A binder for this site on an Actinomycetota lipoyl-binding domain-containing protein faced a mixed chemical problem. An exposed strand offered backbone hydrogen bonds but was lined with acidic side chains, while beside it lay a nonpolar patch and a loop carrying both positive and negative charge.

Target sequence: MTEVRLPKPGDAITEAEVTEFFVDNGASVSEGDRLYSIATDKAEMDIEAPSSGTVSWKVEEGGTYQVGTAVAVIS

Starting binder, a 117-residue nanobody: EVQLVESGGGLVQPGRSLTLSCAASGFIEDFKEVGWYRQAPGKQRELVAAIYGYMKLYHDSVKGRFTISRDNAKNSIYLQMNSLRPEDTALYYCAADPRDKEGDFYWGQGTQVTVSS

Co-folded model of the target and the binder:
């Protein structure tokens, strides 16, 4: 079980918008697959899956969250 | 104190590849985040790619072309840059966050990448 947390997308950035999930809730992923994207006023970043497993989303697409928020679990 | 030393920059033609390396004097596996930033003349420094915990993240403009990796045994971070474009021209900095503290990154001095005919 791997907890996926919103990463720090640049120095001095404390929050980001989760703009798109690239996989559905309950889908299987492999390590390195594109998992979701985030946006700040400085950049858009793609986040890759850190492990293989089944994705369970814990937040909503379009929401803005603090760095370190649990956004998904991969089991 | 951690020192970061970049290498691998140079002048290349569009479509070519470069590998940037960053050697650290401390244990890089102890950092919460390691990554590559770049700054072009007249622009703000931007994050290109990072490893945050176990997660890799990439700036939208480089996804599919750049790959970040870490070799803990060599205490080094790499940036493989493929299909280089003129807009990738910048001074590339290695950065490391030894703690989860905003603004306390260690920075290298940078290595210049120039993509030009």
């Amino acid at each position: 079980m791997t907890e996926v947390r919103l990463p720090k997308p640049g120095d001095a950035i404390t929050e980001a918008e989760v703009t798109e999930f690239f996989v559905d809730n309950g889908a299987s992923v492999s390590e390195g697959d594109r998992l979701y994207s985030i946006a700040t006023d400085k950049a858009e970043m793609d986040i890759e899956a850190p492990s293989s497993g089944t994705v369970s989303w814990k937040v909503e697409e379009g929401g803005t969250y603090q760095v370190g928020t649990a956004v998904a679990v991969i089991s | 104190e951690v020192q970061l030393v970049e290498s691998g920059g140079g002048l290349v033609q569009p479509g070519r590849s470069l590998t940037l390396s960053c050697a650290a004097s401390g244990f890089i596996e102890d950092f919460k985040e390691v990554g590559w930033y770049r700054q072009a003349p007249g622009k703000q420094r931007e994050l290109v790619a990072a490893i945050y915990g176990y997660m890799k993240l990439y700036h939208d403009s480089v996804k599919g072309r750049f790959t970040i990796s870490r070799d803990n045994a060599k205490n080094s971070i790499y940036l493989q840059m493929n299909s280089l474009r003129p807009e990738d021209t910048a001074l590339y900095y290695c950065a490391a966050d030894p703690r989860d503290k905003e603004g306390d990154f260690y920075w290298g001095q940078g290595t210049q990448v120039t993509v030009s005919s």

Numbering runs sequentially along each chain, not by an antibody scheme. Every structure and binding outcome here was a computed prediction, with no experiment behind it. Each step mutated the parent, meaning the best design up to that point.

## Step 1: L57H+Y58V

In the binder's CDR2, L57 rested against target P7, M45 and I47, while Y58 touched target E48 and shared a backbone hydrogen bond with D46. L57H+Y58V greatly weakened predicted binding. The variant could not be placed reliably on the target. Putting a polar ring on a nonpolar patch and removing the tyrosine ring could each have contributed.

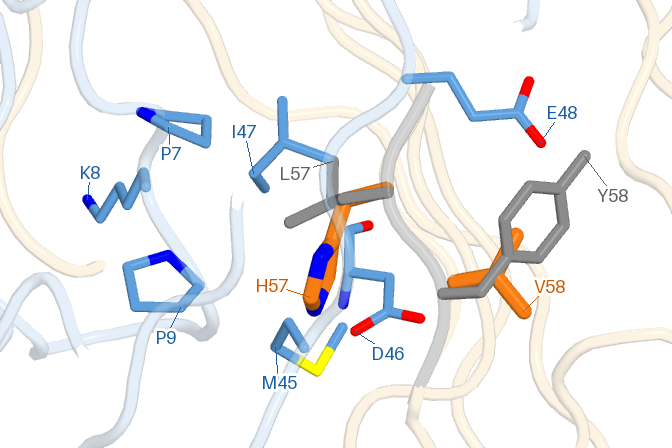
L57H+Y58V laid onto the parent's pose, with old side chains in gray, new ones in orange, and target residues including P7, M45, I47 and E48 in blue. Only one of the repeated predictions is pictured each time, with dashes for its possible hydrogen bonds; a bond that most other predictions lack is treated as absent in the text.

## Step 2: Y52E

Binder Y52, also in CDR2, lay against target P7, K8 and V67. Changing it to glutamate worsened modelled binding and left the pose uncertain. A nearby lysine can make an acid look attractive, but this spot probably needed the broad surface of a ring more than a charge.

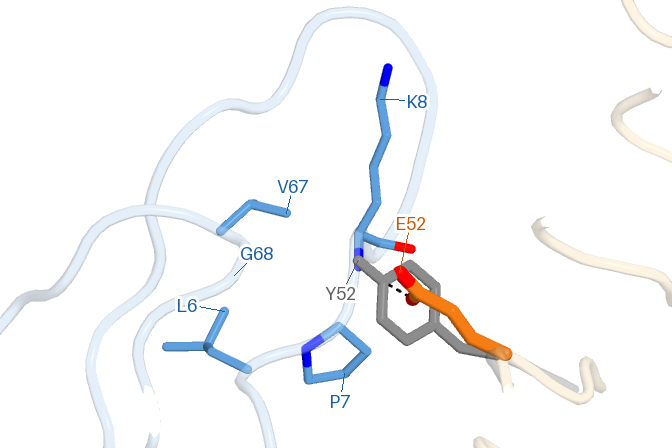
Y52E beside target P7, K8 and V67.

## Step 3: H59V

H59 in the binder's CDR2 leaned on target M45. The predicted affinity of the H59V variant came out far behind the parent's, and no dependable pose emerged. Valine is more hydrophobic, but its short, branched side chain may have been unable to meet the methionine as the flat histidine ring did.

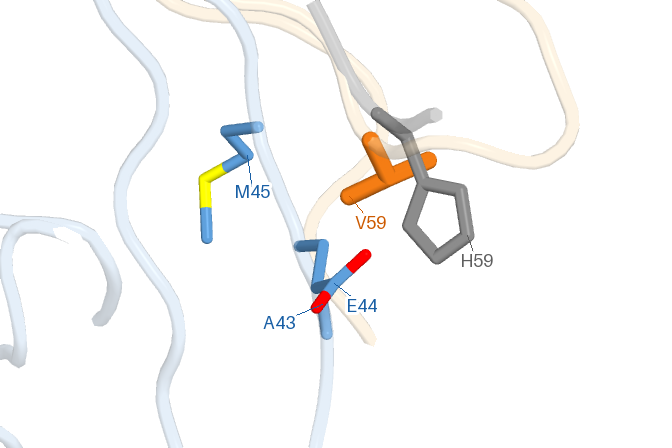
H59V with target A43, E44 and M45.

## Step 4: E33Q

Binder E33, in CDR1, only grazed target K8. E33Q, which removed the charge but kept the shape, had a roughly neutral influence on computed binding, so the parent stayed. Q33 pressed against K8 and hydrogen-bonded to its backbone, while binder Y52 lost its own contact with that lysine. The gain and the loss may have cancelled.

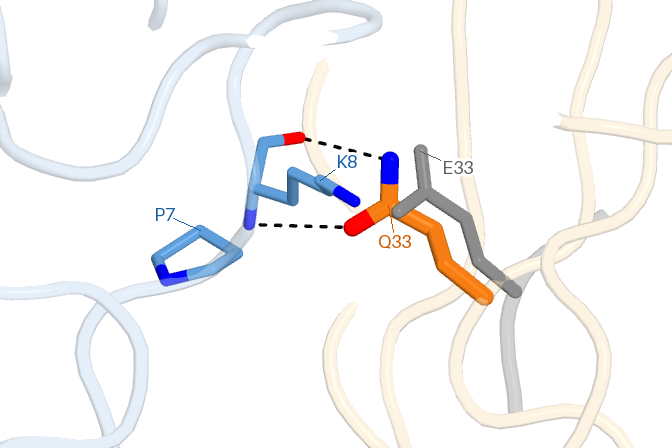
E33Q near target P7 and K8.

## Step 5: F105P

F105, in the binder's CDR3, lay across target K8 and D11. The bottom line on F105P was poorer predicted binding. There was no trustworthy pose to inspect, but proline removes the aromatic surface and constrains the backbone, and either effect might have mattered in this parent.

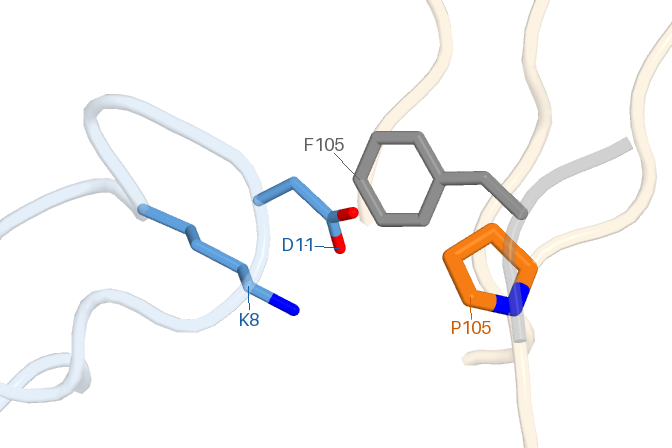
F105P next to target K8 and D11.

## Step 6: E33I+L57M

This pair changed binder E33, at the fringe of target K8, and binder L57, seated on target P7, M45 and I47. Together the mutations sharply weakened modelled binding and left the placement unresolved. Flexible methionine may have fitted the patch less well than leucine, though isoleucine beside the charged loop could also have been responsible.

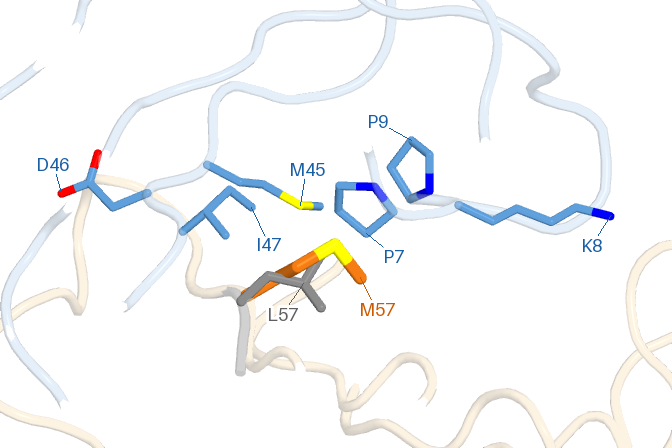
L57M among target P7, P9, M45 and I47.

## Step 7: Y52W

Y52W put a larger ring where the binder's tyrosine met target P7, K8 and V67. It improved predicted binding, and the variant became the parent. W52 kept the same partners, and binder L57 gained a contact with target P9. The wider indole probably covered the proline, the valine and the lysine's hydrocarbon stem more fully, a reading that also fitted the setback with glutamate.

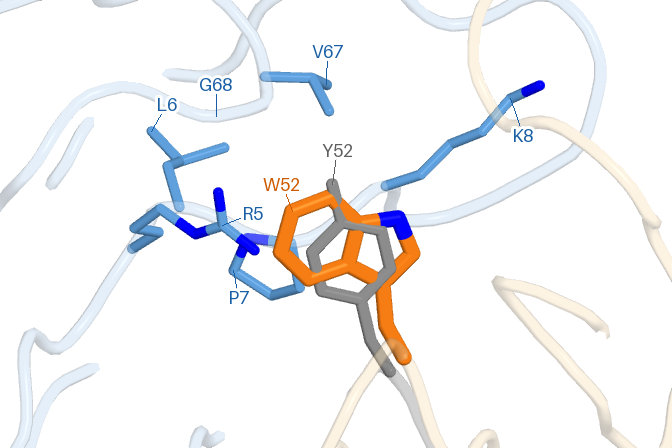
Y52W with target R5, P7, K8, V67 and G68.

## Step 8: Y58D+D97N

Binder Y58 paired with the backbone of target D46 and touched E48, while D97 in CDR3 formed a salt bridge with target K8. The computed affinity of Y58D+D97N fell far behind the parent's, with no reliable pose. The pair put an acid beside an acidic strand and neutralized the lysine's partner. Both were plausible costs, and this step could not separate them.

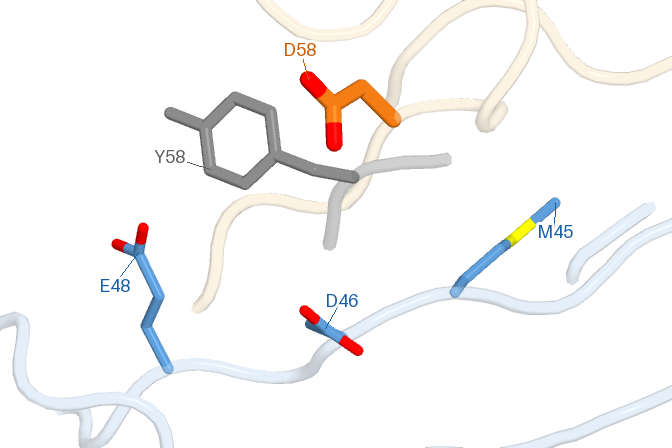
Y58D beside target M45, D46 and E48.

## Step 9: K56Y

K56, in the binder's CDR2, held target E48 through a hydrogen bond between their backbones. K56Y strongly disfavored binding in the prediction, and the complex was left ill-defined. The contacts did not explain this, since tyrosine has the same backbone groups. Losing a positive charge near the acidic strand was one possibility.

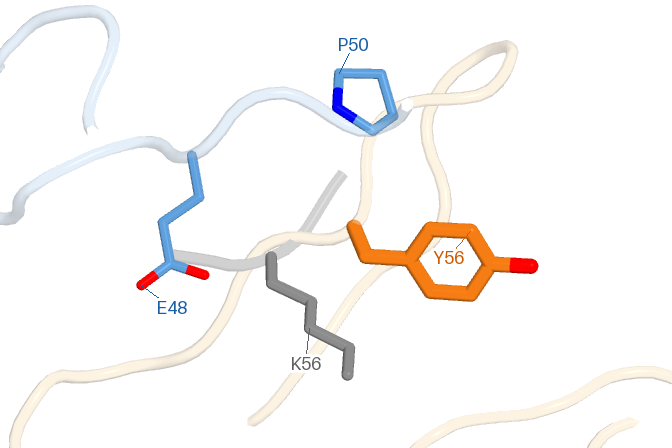
K56Y near target E48 and P50.

## Step 10: K56W

K56W replaced the same binder lysine, the backbone partner of target E48, with tryptophan. The verdict was much poorer predicted binding, again without a credible pose. The two aromatic swaps suggested that this position needed its charge or had little tolerance for bulky rings, but did not show which.

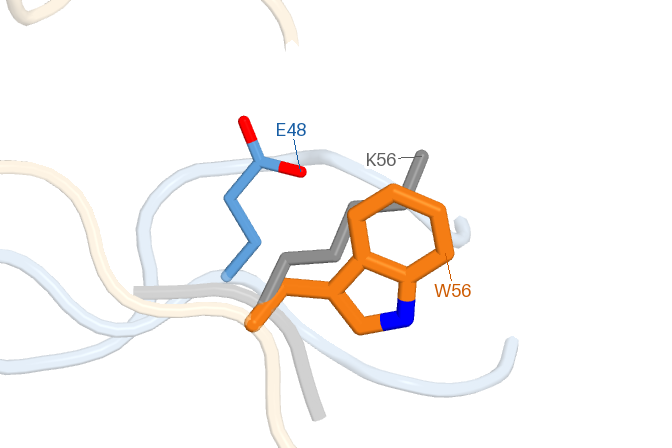
K56W laid onto the parent's pose, beside target E48.

## Step 11: Y58A

Y58A trimmed binder Y58, which bonded to the backbone of target D46 and lay against E48, down to a methyl side chain. The mutation greatly weakened modelled binding, and no firm placement was found. Alanine can make the same backbone bond, so the ring itself seemed important, perhaps by steadying the pairing between the chains.

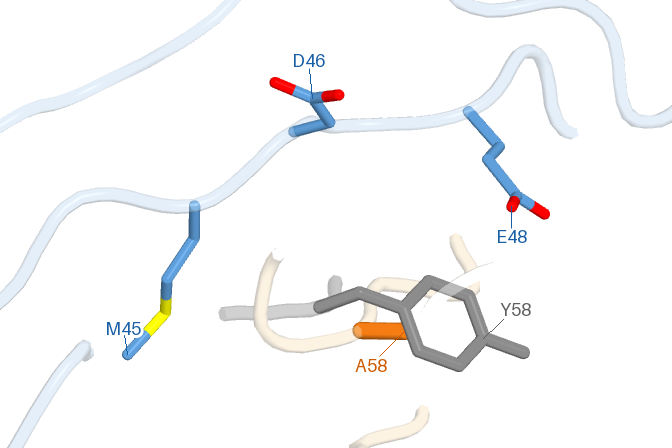
Y58A with target M45, D46 and E48.

## Step 12: Y58F

Y58F removed only the hydroxyl from the binder residue alongside target D46 and E48. It improved computed binding and was carried forward with Y52W. F58 kept both the backbone bond to D46 and the contact with E48, so the contacts offered no clear explanation. Possibly the hydroxyl had been giving up water without gaining a good partner.

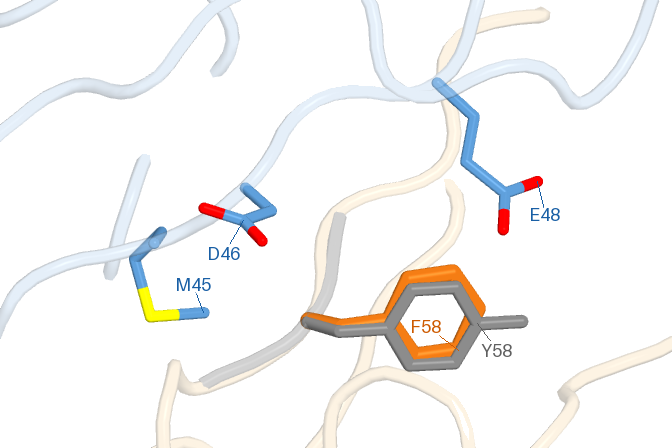
Y58F alongside target M45, D46 and E48.

## Step 13: L57V+F105S

Binder L57 now sat on target P7, P9 and M45, and binder F105 still covered target K8 and D11. In predicted affinity, L57V+F105S came out far behind the parent, and its pose was unsettled. Both mutations shrank a nonpolar side chain, so lost packing was a likely cause, although neither could be blamed individually.

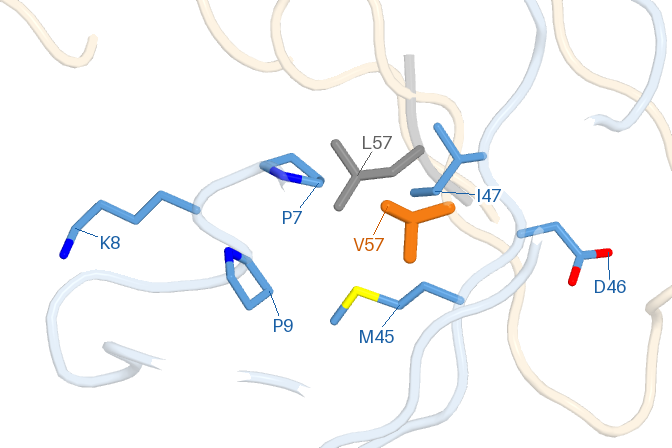
L57V among target P7, P9, M45 and I47.

## Step 14: D97P+F105P

Two prolines entered the binder's CDR3, replacing D97, the salt-bridge partner of target K8, and F105, which touched target K8 and D11. The pair heavily disfavored modelled binding and gave no convincing complex. As in step 8, the acid at position 97 was gone, but the prolines might also have distorted the loop.

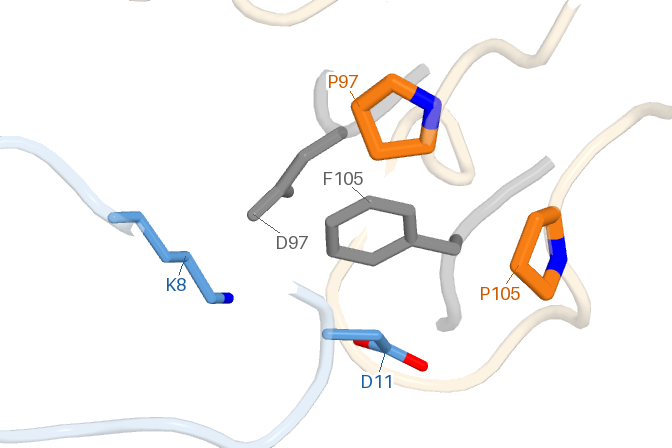
D97P+F105P near target K8 and D11.

## Step 15: E33Q+F105P

Two earlier mutations returned together, at binder E33, which skimmed target K8, and binder F105, which lay on target K8 and D11. The result was improved predicted binding, and both were carried forward.

Q33 hydrogen-bonded to the backbone of K8, P105 only brushed D11, and binder L57 lost its contact with target P9. Glutamine's amide can donate a hydrogen bond where charged glutamate cannot, which may have helped to hold the loop without the phenyl ring. Yet in the starting design E33Q alone had been neutral and F105P unfavorable. The gain could have depended on their pairing, on the W52 and F58 now present, or on both.

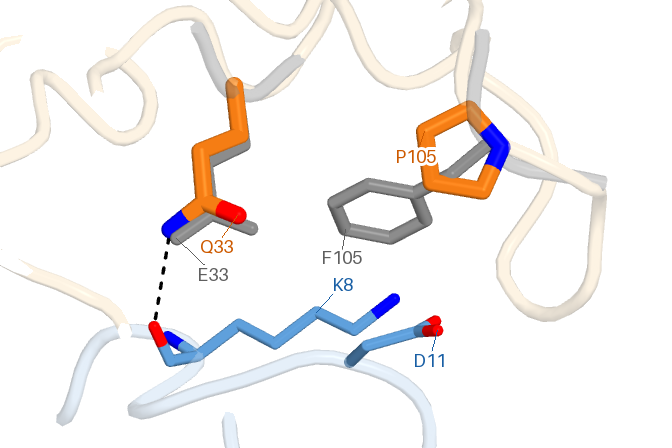
E33Q+F105P with target K8 and D11.

## Step 16: W52Q

In this parent, binder W52 spanned target R5, P7, K8, V67 and G68. W52Q severely weakened computed binding and left no pose worth interpreting. Like glutamate before it, glutamine probably offered too little flat, nonpolar surface to stand in for an aromatic ring.

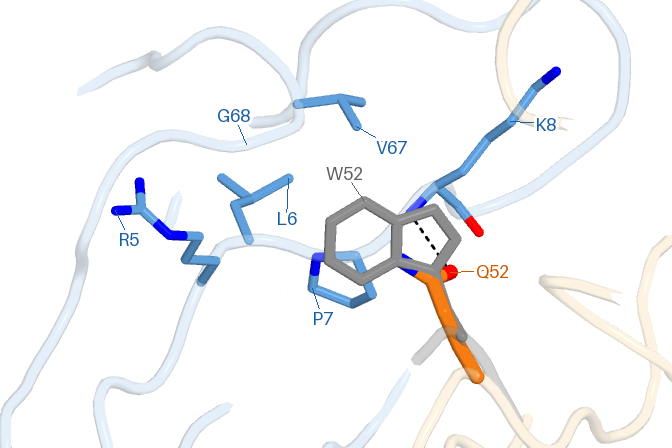
W52Q beside target R5, P7, K8, V67 and G68.

## Step 17: F58V

F58V put a small, branched side chain where binder F58 paired with the backbone of target D46 and touched E48. It worsened predicted binding, so the parent stayed. V58 kept the backbone bond but no longer reached E48, and binder W52 lost target R5. New contacts from binder M55 to target P7 and from binder K56 to target E48 apparently did not compensate. As with alanine, the missing ring was the likely cost.

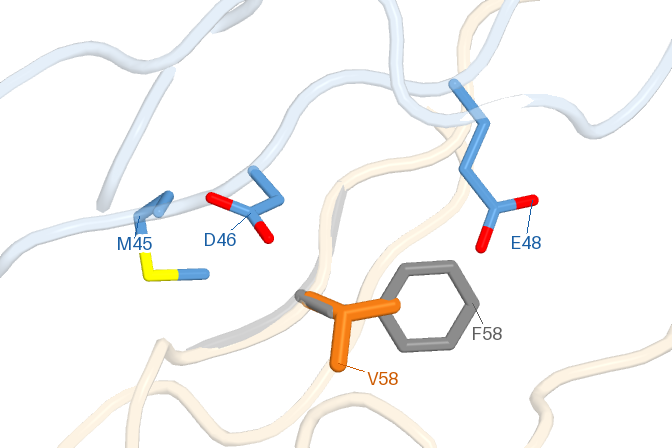
F58V next to target M45, D46 and E48.

## What the predictions favored

The best design was the variant from step 15, carrying E33Q+Y52W+Y58F+F105P. Its predicted binding ranked far above that of the start, and its interface was modelled with confidence.

Final sequence: EVQLVESGGGLVQPGRSLTLSCAASGFIEDFKQVGWYRQAPGKQRELVAAIWGYMKLFHDSVKGRFTISRDNAKNSIYLQMNSLRPEDTALYYCAADPRDKEGDPYWGQGTQVTVSS

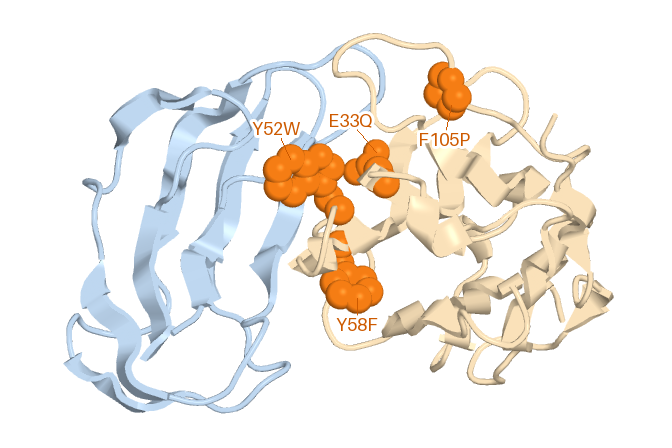
The whole final complex, with the target in pale blue, the binder in pale orange and the side chains that differ from the start as orange spheres.

The predictions favored a binder that ran along the target's acidic strand, with the backbones of K56, F58 and D60 bonded to target E48, D46 and E44, respectively. Side chains mattered even there. Binder position 58 did best with phenylalanine, ahead of tyrosine, and position 56 did far better with lysine than with either aromatic tried.

Next to that strand, the models favored a large aromatic at binder position 52, with tryptophan covering target P7, K8 and V67. Binder L57 and H59 held target M45, although L57 was only ever changed alongside another residue. Binder Y54 and M55 met the region around target P50 and went untested.

At target K8, the favored arrangement combined a salt bridge from binder D97 with a hydrogen bond from binder Q33 to the backbone. D97 was never changed alone, and proline at binder position 105 was favored only in the company of Q33, W52 and F58.

The binder changes to avoid, on these predictions, were glutamate or glutamine at 52, bulky rings at 56, small side chains at 58 and valine at 59. The paired mutations also argued, less firmly, against replacing L57 or removing the acid at 97.